# Mutating a minibinder against a DUF302 domain-containing protein

The target was a DUF302 domain-containing protein from Actinomycetes.

Target sequence: MASPVADVAYEAHRLIVDTGAPFEEFRERYERAVPTLDTPLFEQFMEEDADWSTVQRATDQNAPHGFIIYWSFDNTALLRLAGDRWRSVQYLMGNHTIAQRMFHHDPAVMLYAPLRTEIYQDAEGVTRFAIDRPSAQFGGFGDPAITAVGIELDHKVAALLEFLGAPVPEQLTDGHSAPGAPGGARPNSS

Starting binder sequence: SRARRIKLALALQELGQLKAQFLFSGFLILALDDSSSSPSSRYLRRAFGVSSDAPGGREGRRALWRAFKRQYERARRRVVRRIRRLLS

Structure prediction before any mutation:
């Protein structure tokens, strides 16, 4: 009989980028580049049982850089109530049409989709962008088709960071060729 | 109180995450093929308590959507009731 519990280990890579910009400026650029879901339109799709090609076209129009924000939460105001003074906004950023290509192979991928991102200001006053490397998360499923989408997501995050004027971690551009690179974040060299 | 405001903010965060999960995962119902016998269709029907005799295709996806939406609304109402208690 199959065990009622499985324990799947995988190597995670948390990428932390020095954005080179003030917190509110970078937050505004990011949220402009990654629009929120057009919720009324997509609820209409569900009620009308729209075909998938219609969903894909609308998603492409909604997500010029391939990503949509499904949820965000400004931790700054919350944690100030607890006496903390950190600035932090967290997000669920993704694309359901891309996620579908992984879900087709294994529904367990939904544990890591949409992707989690954070913009925060550290103790030094530096505005950081943080994301878990998609290919590391999705590569842990042991399915080449899912891994390929994870690598595609790496490249999309890299392109987004470049558009935002932030440094691009090497791990996002040669992700399958640089396992175990020292440290998750690189010092700003430019 | 400070403790109450923290609990309230966490409940609001939970509400937002529940909505995001509902919308993101709900789209996958639209990606199902028209076959009522597909493994994906059978899996989702069991998950949402939809009859195995329900038709596939458009009608089957609507049944899944209604079941999924009902599940979301129940969960949402529980969180909203908690928020109301914290505000009173």
């Amino acid at each position: 009989m199959a065990s009622p519990v499985a324990d799947v280990a995988y190597e995670a890579h948390r990428l932390i980028v020095d954005t080179g910009a003030p917190f509110e400026e970078f937050r505004e650029r990011y949220e402009r580049a990654v629009p929120t879901l057009d919720t009324p339109l997509f609820e209409q799709f569900m009620e009308e049982d729209a075909d998938w090609s219609t969903v894909q076209r609308a998603t492409d129009q909604n997500a010029p850089h391939g990503f949509i924000i499904y949820w965000s939460f400004d931790n700054t105001a919350l944690l100030r109530l607890a006496g903390d003074r950190w600035r932090s906004v967290q997000y669920l950023m993704g694309n359901h049409t891309i996620a579908q290509r992984m879900f087709h192979h294994d529904p367990a991928v939904m544990l890591y989709a949409p992707l989690r991102t954070e913009i925060y200001q550290d103790a030094e006053g530096v505005t950081r962008f943080a994301i878990d490397r998609p290919s590391a998360q999705f590569g842990g499923f042991g399915d080449p088709a899912i891994t390929a989408v994870g690598i595609e997501l790496d490249h999309k995050v890299a392109a987004l960071l470049e558009f935002l004027g932030a440094p691009v971690p090497e791990q996002l551009t040669d992700g399958h060729s640089a396992p175990g690179a020292p440290g998750g974040a690189r010092p700003n060299s430019s | 109180s400070r403790a109450r405001r923290i609990k309230l903010a966490l409940a609001l965060q939970e509400l937002g995450q529940l909505k995001a999960q509902f919308l993101f995962s709900g789209f996958l119902i639209l990606a199902l093929d028209d076959s009522s016998s597909s493994p994906s269709s059978r899996y989702l029907r069991r998950a949402f308590g939809v009859s195995s005799d329900a038709p596939g295709g458009r009608e089957g996806r609507r049944a899944l959507w209604r079941a999924f939406k009902r599940q979301y609304e129940r969960a949402r109402r529980r969180v909203v009731r908690r928020i109301r208690r914290l505000l009173s």

Every structure and outcome below is a computed prediction, and none was measured at the bench.

Variant 1. The binder's first helix took four mutations: Gln13 to Trp, Ala20 to Ile, Phe27 to Ser and Leu30 to Met. On the target, Gln13 and Ala20 had both touched Trp71, Phe27 had met Leu37, Phe42, Trp52, Val55 and His96, and Leu30 had reached Phe45, Met46, Asp49 and Trp52. The predicted change in binding was a decrease, so the start remained the working design. The binder could not be placed reliably, leaving no contacts to inspect. A small, polar serine may have suited its largely hydrophobic surroundings poorly.

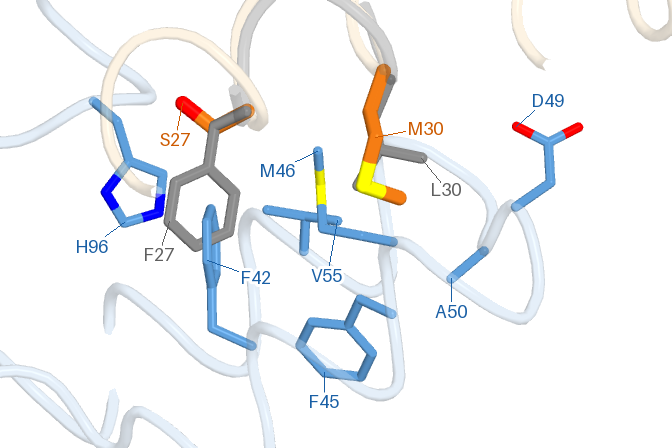
Binder Leu30 to Met and Phe27 to Ser are shown near target Phe42, Phe45, Met46 and His96, with old side chains gray, new ones orange and target residues blue. Only one of the repeated predictions is pictured each time, with dashes for its possible hydrogen bonds; the text follows the consensus of the predictions, so the two can differ.

Variant 2. In the binder's third helix, the mutations were Arg58 to Asn and Arg61 to Lys. Both arginines had touched target Asp49, Arg61 through a salt bridge. Compared with the working design, the pair was predicted to reduce affinity and was dropped. No dependable pose emerged. Asparagine is short and uncharged, so the attraction to this acidic loop may have weakened.

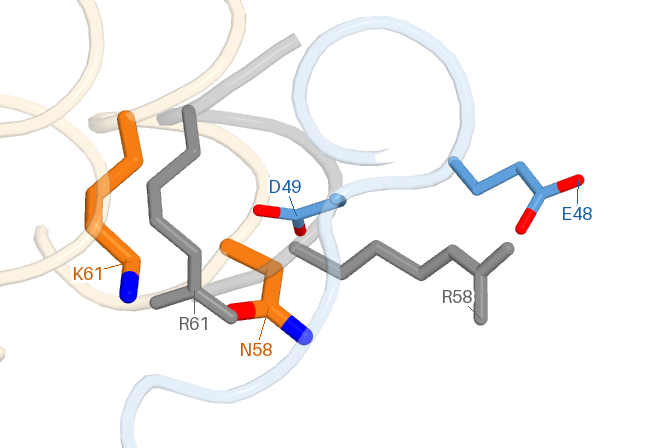
Binder Arg58 to Asn and Arg61 to Lys are shown beside target Glu48 and Asp49.

Variant 3. This variant combined Phe24 to Met, Leu28 to Ile, Leu30 to Ala and Lys69 to Arg. Phe24 had nestled among target Tyr70, His96, Ala99, Met110, Ala113 and Pro114. Leu28 had touched target Gln100, Phe103 and Met110, Leu30 had lain against Phe45 and Met46, and Lys69 had grazed Glu47. On this prediction, the set would make binding weaker, and it was discarded. Its placement was uncertain, but losing a ring and trimming a leucine plausibly cost hydrophobic packing.

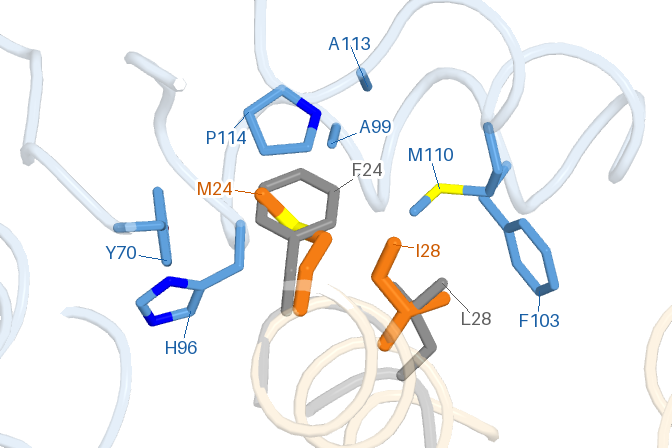
Binder Phe24 to Met and Leu28 to Ile are shown with target Tyr70, His96, Phe103 and Met110.

Variant 4. Next came Gly16 to Asp, Leu23 to Ala, Leu28 to Ile and Arg58 to Thr. The original residues had, respectively, brushed target Trp71, met Leu37 and Thr39, rested near Phe103, and touched Asp49. The combination was computed to be unfavorable for binding and was not kept. With no trustworthy pose, the cause was unclear, although Asp16 and Thr58 both made the binder less positive opposite an acidic target.

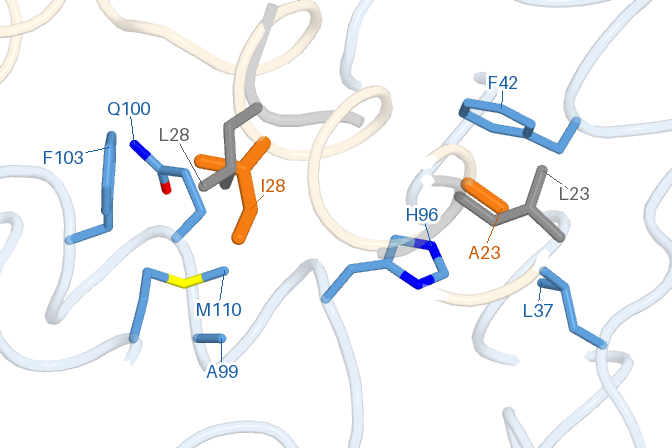
Binder Leu28 to Ile and Leu23 to Ala are shown with target Leu37, Phe42, Gln100 and Phe103.

Variant 5. The mutations were Arg5 to Glu, Phe24 to Ser, Ser25 to Asn and Trp65 to Phe. Arg5 had leaned on target Leu81, Phe24 had filled the pocket between Tyr70 and Met110, Ser25 had skimmed Met110, and Trp65 had covered Met46. With these installed, the design was expected to be an inferior binder, so the start stayed. The modelled complex was again unreliable. Serine would presumably leave much of the pocket empty.

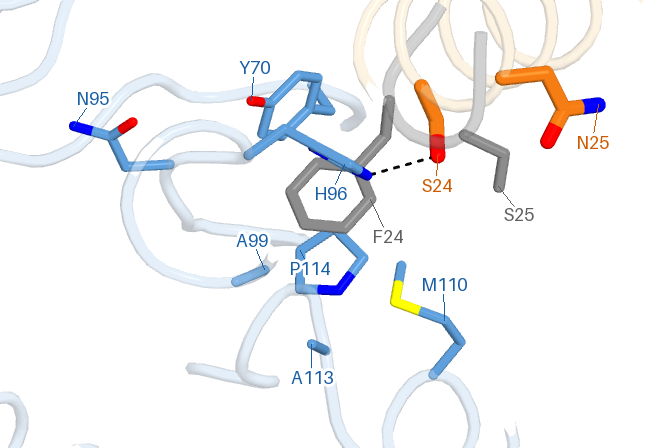
Binder Phe24 to Ser and Ser25 to Asn are shown near target Tyr70, His96, Met110 and Pro114.

Variant 6. Phe27 to Leu was paired with Leu44 to Phe. Phe27 had occupied the hydrophobic patch around target Phe42 and Trp52, while Leu44, in the binder's second helix, had no lasting target contact. In the prediction, this binder outperformed the working design by a wide margin and replaced it. Leu27 touched target Phe42, Met46 and His96, and Phe44 reached Phe103. Binder Leu23 also gained target Glu43, and binder Leu28 gained His96. Leucine may have let the helix settle more comfortably, or the new ring may have supplied an anchor; neither was tested alone.

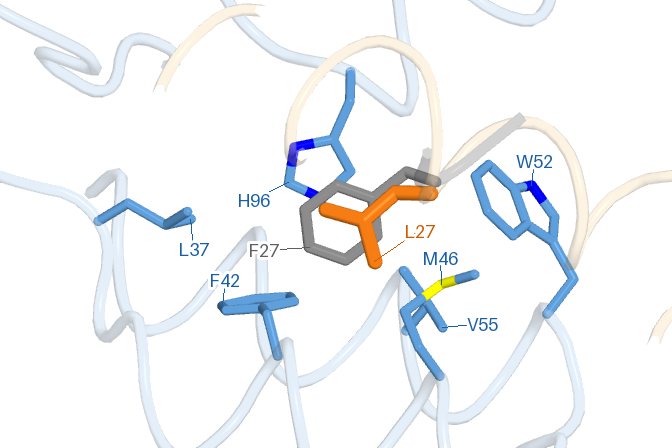
Binder Phe27 to Leu is shown among target Leu37, Phe42, Met46, Trp52 and His96.

Variant 7. The mutations were Lys19 to Phe and Ser40 to Pro. In the working design, Lys19 formed a salt bridge with target Glu43, and Ser40 touched Phe103. Predicted binding decreased, and the variant was set aside. Phe19 lay against target Thr39 and Glu43, while Pro40 met His104. In this setting, the ring's packing may not have repaid the lost charge pair.

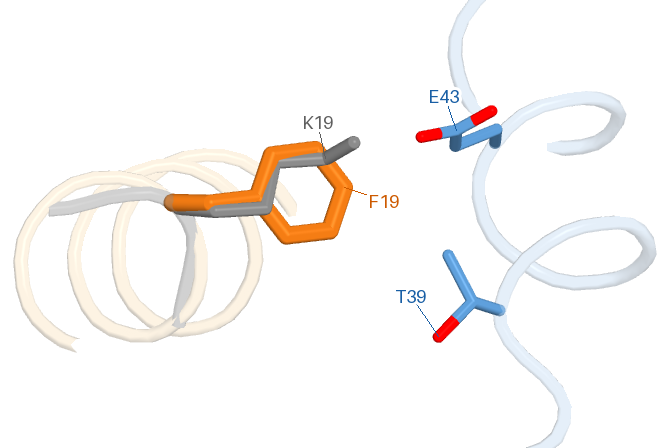
Binder Lys19 to Phe is shown beside target Thr39 and Glu43.

Variant 8. This one carried Arg5 to Gln, Phe22 to Tyr, Ser40 to Pro and Phe68 to Ser. Arg5 had touched target Leu81 and Ser40 had touched Phe103, whereas neither phenylalanine had a consistent partner. The set was predicted to enhance affinity, and it became the working design. Gln5 kept target Leu81, Tyr22 hydrogen-bonded to Glu43, Pro40 met both Phe103 and His104, and Ser68 stayed clear. Binder Lys19 lost its salt bridge, so the tyrosine hydroxyl may have usefully taken over that partner. Pro40 had now appeared in both a gain and a loss, leaving its own worth unsettled.

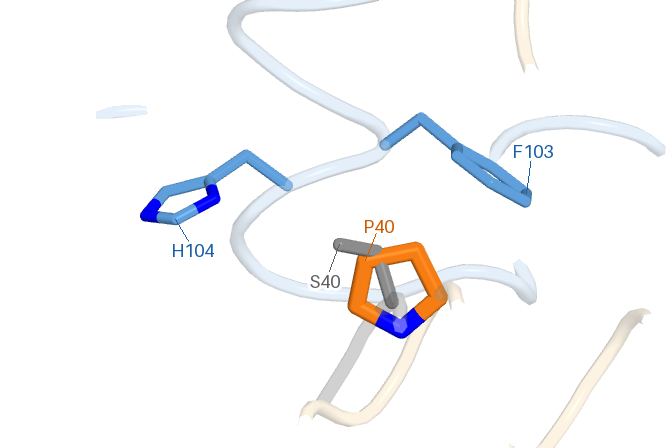
Binder Ser40 to Pro is shown beside target Phe103 and His104.

Variant 9. The mutations were Arg2 to Tyr, Gln5 to Leu, Phe24 to Tyr and Leu27 to Val. The first two positions had touched target Leu81, Phe24 had held its pocket, and Leu27 had met Leu37, Phe42 and His96. On this prediction, binding would be about the same, so the working design stood. Target Leu81 remained in contact with both substitutes, Tyr24 kept the pocket except for Ala99, and Val27 exchanged Leu37 for Trp52. Keeping a ring at 24 and a compact hydrophobe at 27 probably preserved the fit.

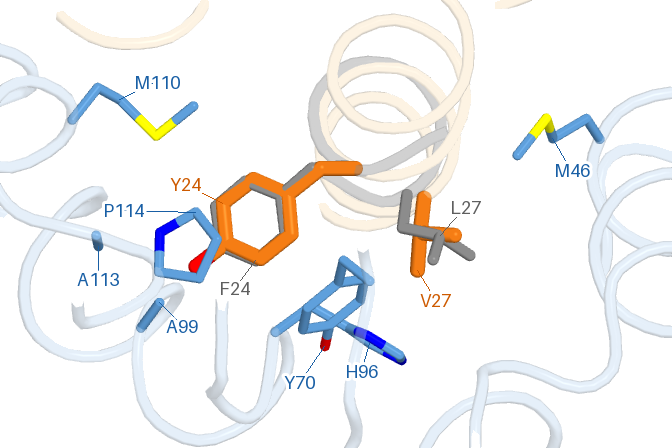
Binder Phe24 to Tyr and Leu27 to Val are shown with target Met46, Tyr70, His96 and Met110.

Variant 10. Phe24 to Arg came with Leu28 to Met, Leu30 to Met and Tyr43 to Leu. Phe24 had sat by target Tyr70, Leu28 by Gln100 and Phe103, Leu30 by Phe45 and Met46, and Tyr43 against Phe103 and Pro107. The set was computed to be strongly unfavorable for binding and was rejected. No convincing pose was found. Burying arginine's charge in a mostly nonpolar pocket was a likely contributor.

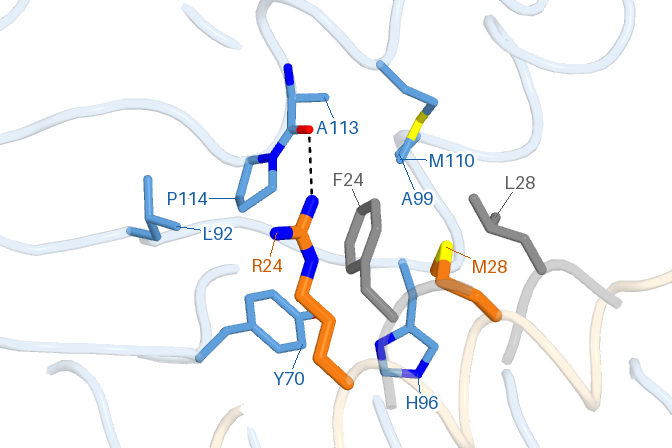
Binder Phe24 to Arg and Leu28 to Met are shown with target Tyr70, His96, Met110 and Pro114.

Variant 11. The mutations were Gln17 to Asn, Leu27 to Asn, Asp33 to His and Arg58 to Met. Gln17 had rested on target Trp71, Leu27 had adjoined Leu37 and Phe42, and Asp33 had grazed His104. Arg58 now formed a salt bridge with target Asp49 and a hydrogen bond to the Glu48 backbone. The result was expected to be a far inferior binder and was not adopted. Asn17 only brushed target Trp71, Asn27 lost Leu37, His33 had no steady partner, and Met58 made neither polar bond. Those lost bonds and an amide in a hydrophobic patch could both have mattered.

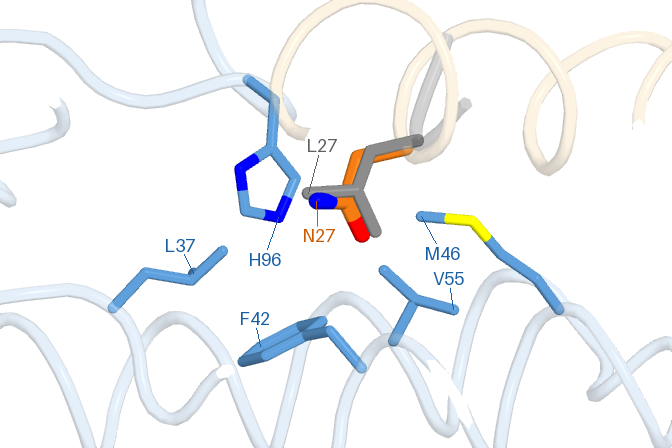
Binder Leu27 to Asn is shown among target Leu37, Phe42, Met46 and His96.

Variant 12. This variant joined Ala9 to Phe, Lys19 to Phe, Leu23 to Ala and Arg45 to Lys. Ala9 had scarcely reached target Phe73 and Leu78, Lys19 had only skimmed Thr39, Leu23 had touched Leu37, Thr39 and Glu43, and Arg45 had no regular contact. In the prediction, it outperformed the working design and took its place. Phe9 spread across target Phe73, Asn75, Ala77 and Leu78, probably filling space that alanine had left open. Phe19, Ala23 and binder Tyr22 all met target Phe42, although Tyr22 lost its hydrogen bond; Lys45 stayed clear. Unlike in variant 7, Phe19 had no salt bridge to displace, and the smaller Ala23 may have given it room.

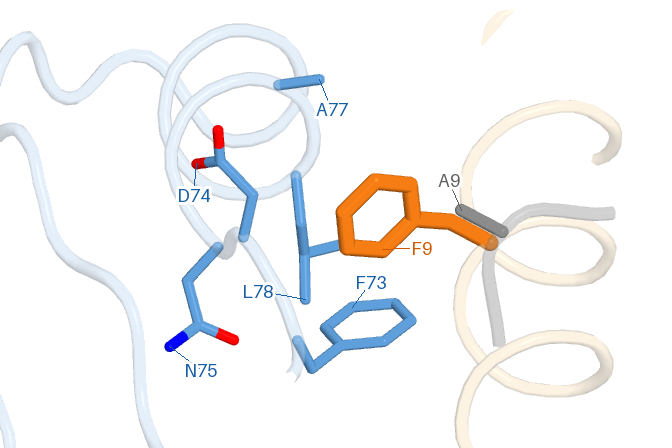
Binder Ala9 to Phe is shown against target Phe73, Asn75, Ala77 and Leu78.

Variant 13. The mutations were Phe9 to Arg, Phe19 to Lys, Ala23 to Ile and Leu28 to Met. Phe9 had covered target Phe73 and Leu78, Phe19 and Ala23 had shared Phe42, and Leu28 had adjoined Phe103. The computed effect on binding was a decrease, and the working design was retained. Arg9 kept only target Ala77 and Leu78, and binder positions 19, 22 and 23 all left Phe42. Lost aromatic packing apparently outweighed Met28 reaching target His96 and a new salt bridge from binder Lys69 to target Glu47.

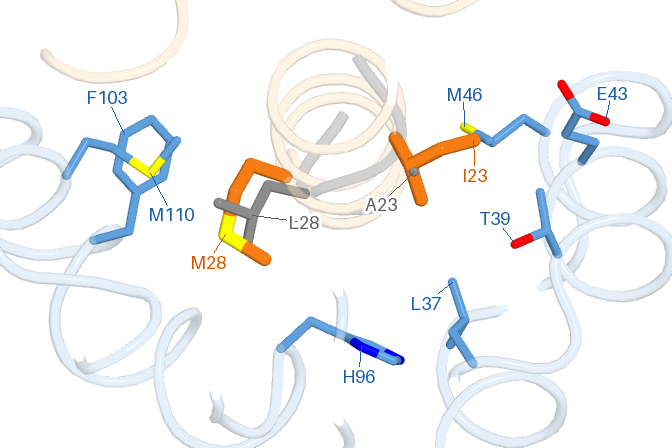
Binder Leu28 to Met and Ala23 to Ile are shown with target Thr39, Glu43, His96 and Phe103.

Variant 14. Gln5 to Val accompanied Phe9 to Trp. Gln5 had touched target Leu81, and Phe9 had spanned Phe73, Asn75, Ala77 and Leu78. Relative to the working design, the pair was predicted to reduce affinity and was left behind. Val5 lost steady contact, and Trp9 lost target Ala77. Valine may have been too short, where arginine, glutamine and leucine had all reached, and the larger ring may have fitted less neatly.

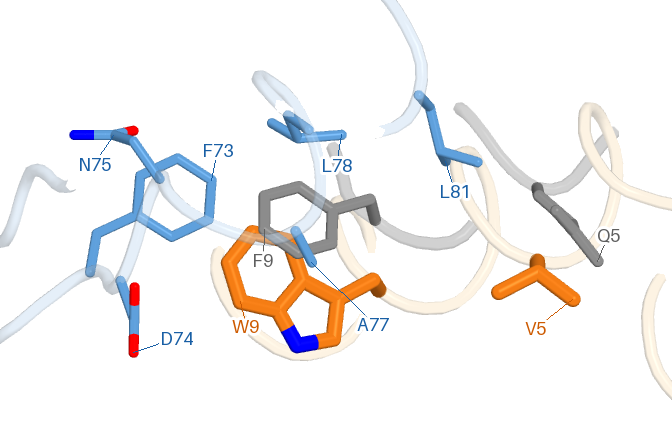
Binder Phe9 to Trp and Gln5 to Val are shown near target Phe73, Ala77, Leu78 and Leu81.

Variant 15. The mutations were Gln17 to Glu, Ala31 to Arg, Tyr43 to Trp and Arg61 to Lys. In that order, the old residues had touched target Trp71, Trp52 and Gln100, Phe103 and Pro107, and Asp49. On this prediction, the set would make binding much weaker, so it was not kept. All four retained their partners, and only the contact between binder Phe9 and target Asn75 disappeared. The contacts did not explain so large a drop.

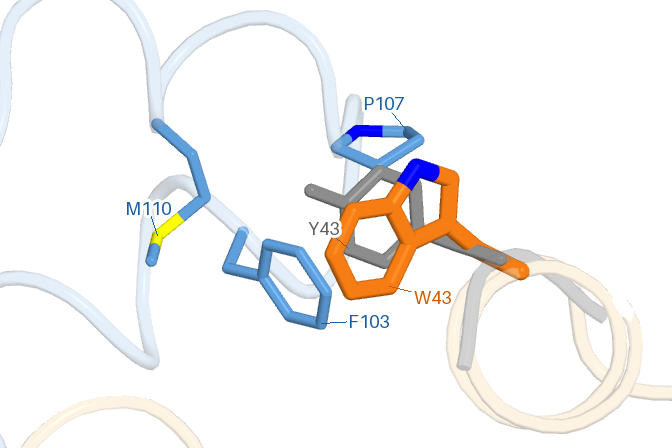
Binder Tyr43 to Trp is shown beside target Phe103, Pro107 and Met110.

The best design was variant 12, which also carried the mutations of variants 6 and 8. It was predicted to bind far better than the start, with a confidently modelled interface.

Final binder sequence: SRARQIKLFLALQELGQLFAQYAFSGLLILALDDSSSSPPSRYFKRAFGVSSDAPGGREGRRALWRASKRQYERARRRVVRRIRRLLS

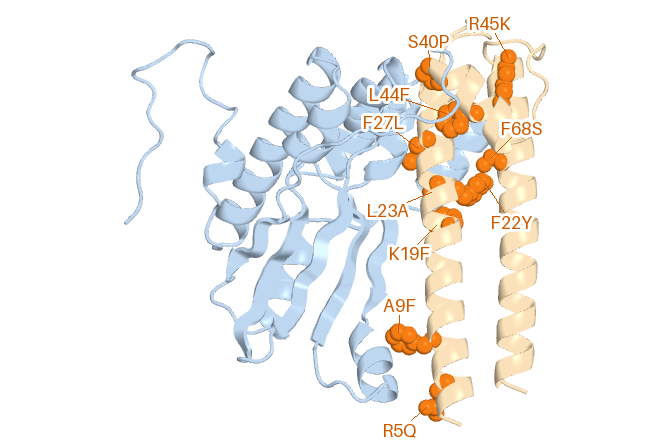
The final complex is shown with the target pale blue, the binder pale orange and the side chains that differ from the start as orange spheres.

The predictions favored a largely hydrophobic first helix, although mutations always came in groups, so each preference is an inference. At binder position 24, they favored Phe or Tyr in the pocket around target Tyr70 and Met110. They also favored Phe9 over target Phe73 and Leu78, and Leu or perhaps Val at 27 beside target Phe42, with Phe19, Tyr22 and a small Ala23 gathered on that same target ring. Binder Leu28, Pro40, Tyr43 and Phe44 surrounded target Phe103, binder Leu30 and Trp65 covered target Met46, and binder Arg58 and Arg61 paired with target Asp49. The predictions argued against losing the ring at 24, placing polar side chains at 27, putting Arg or Trp at 9, and removing the positive charge at 58.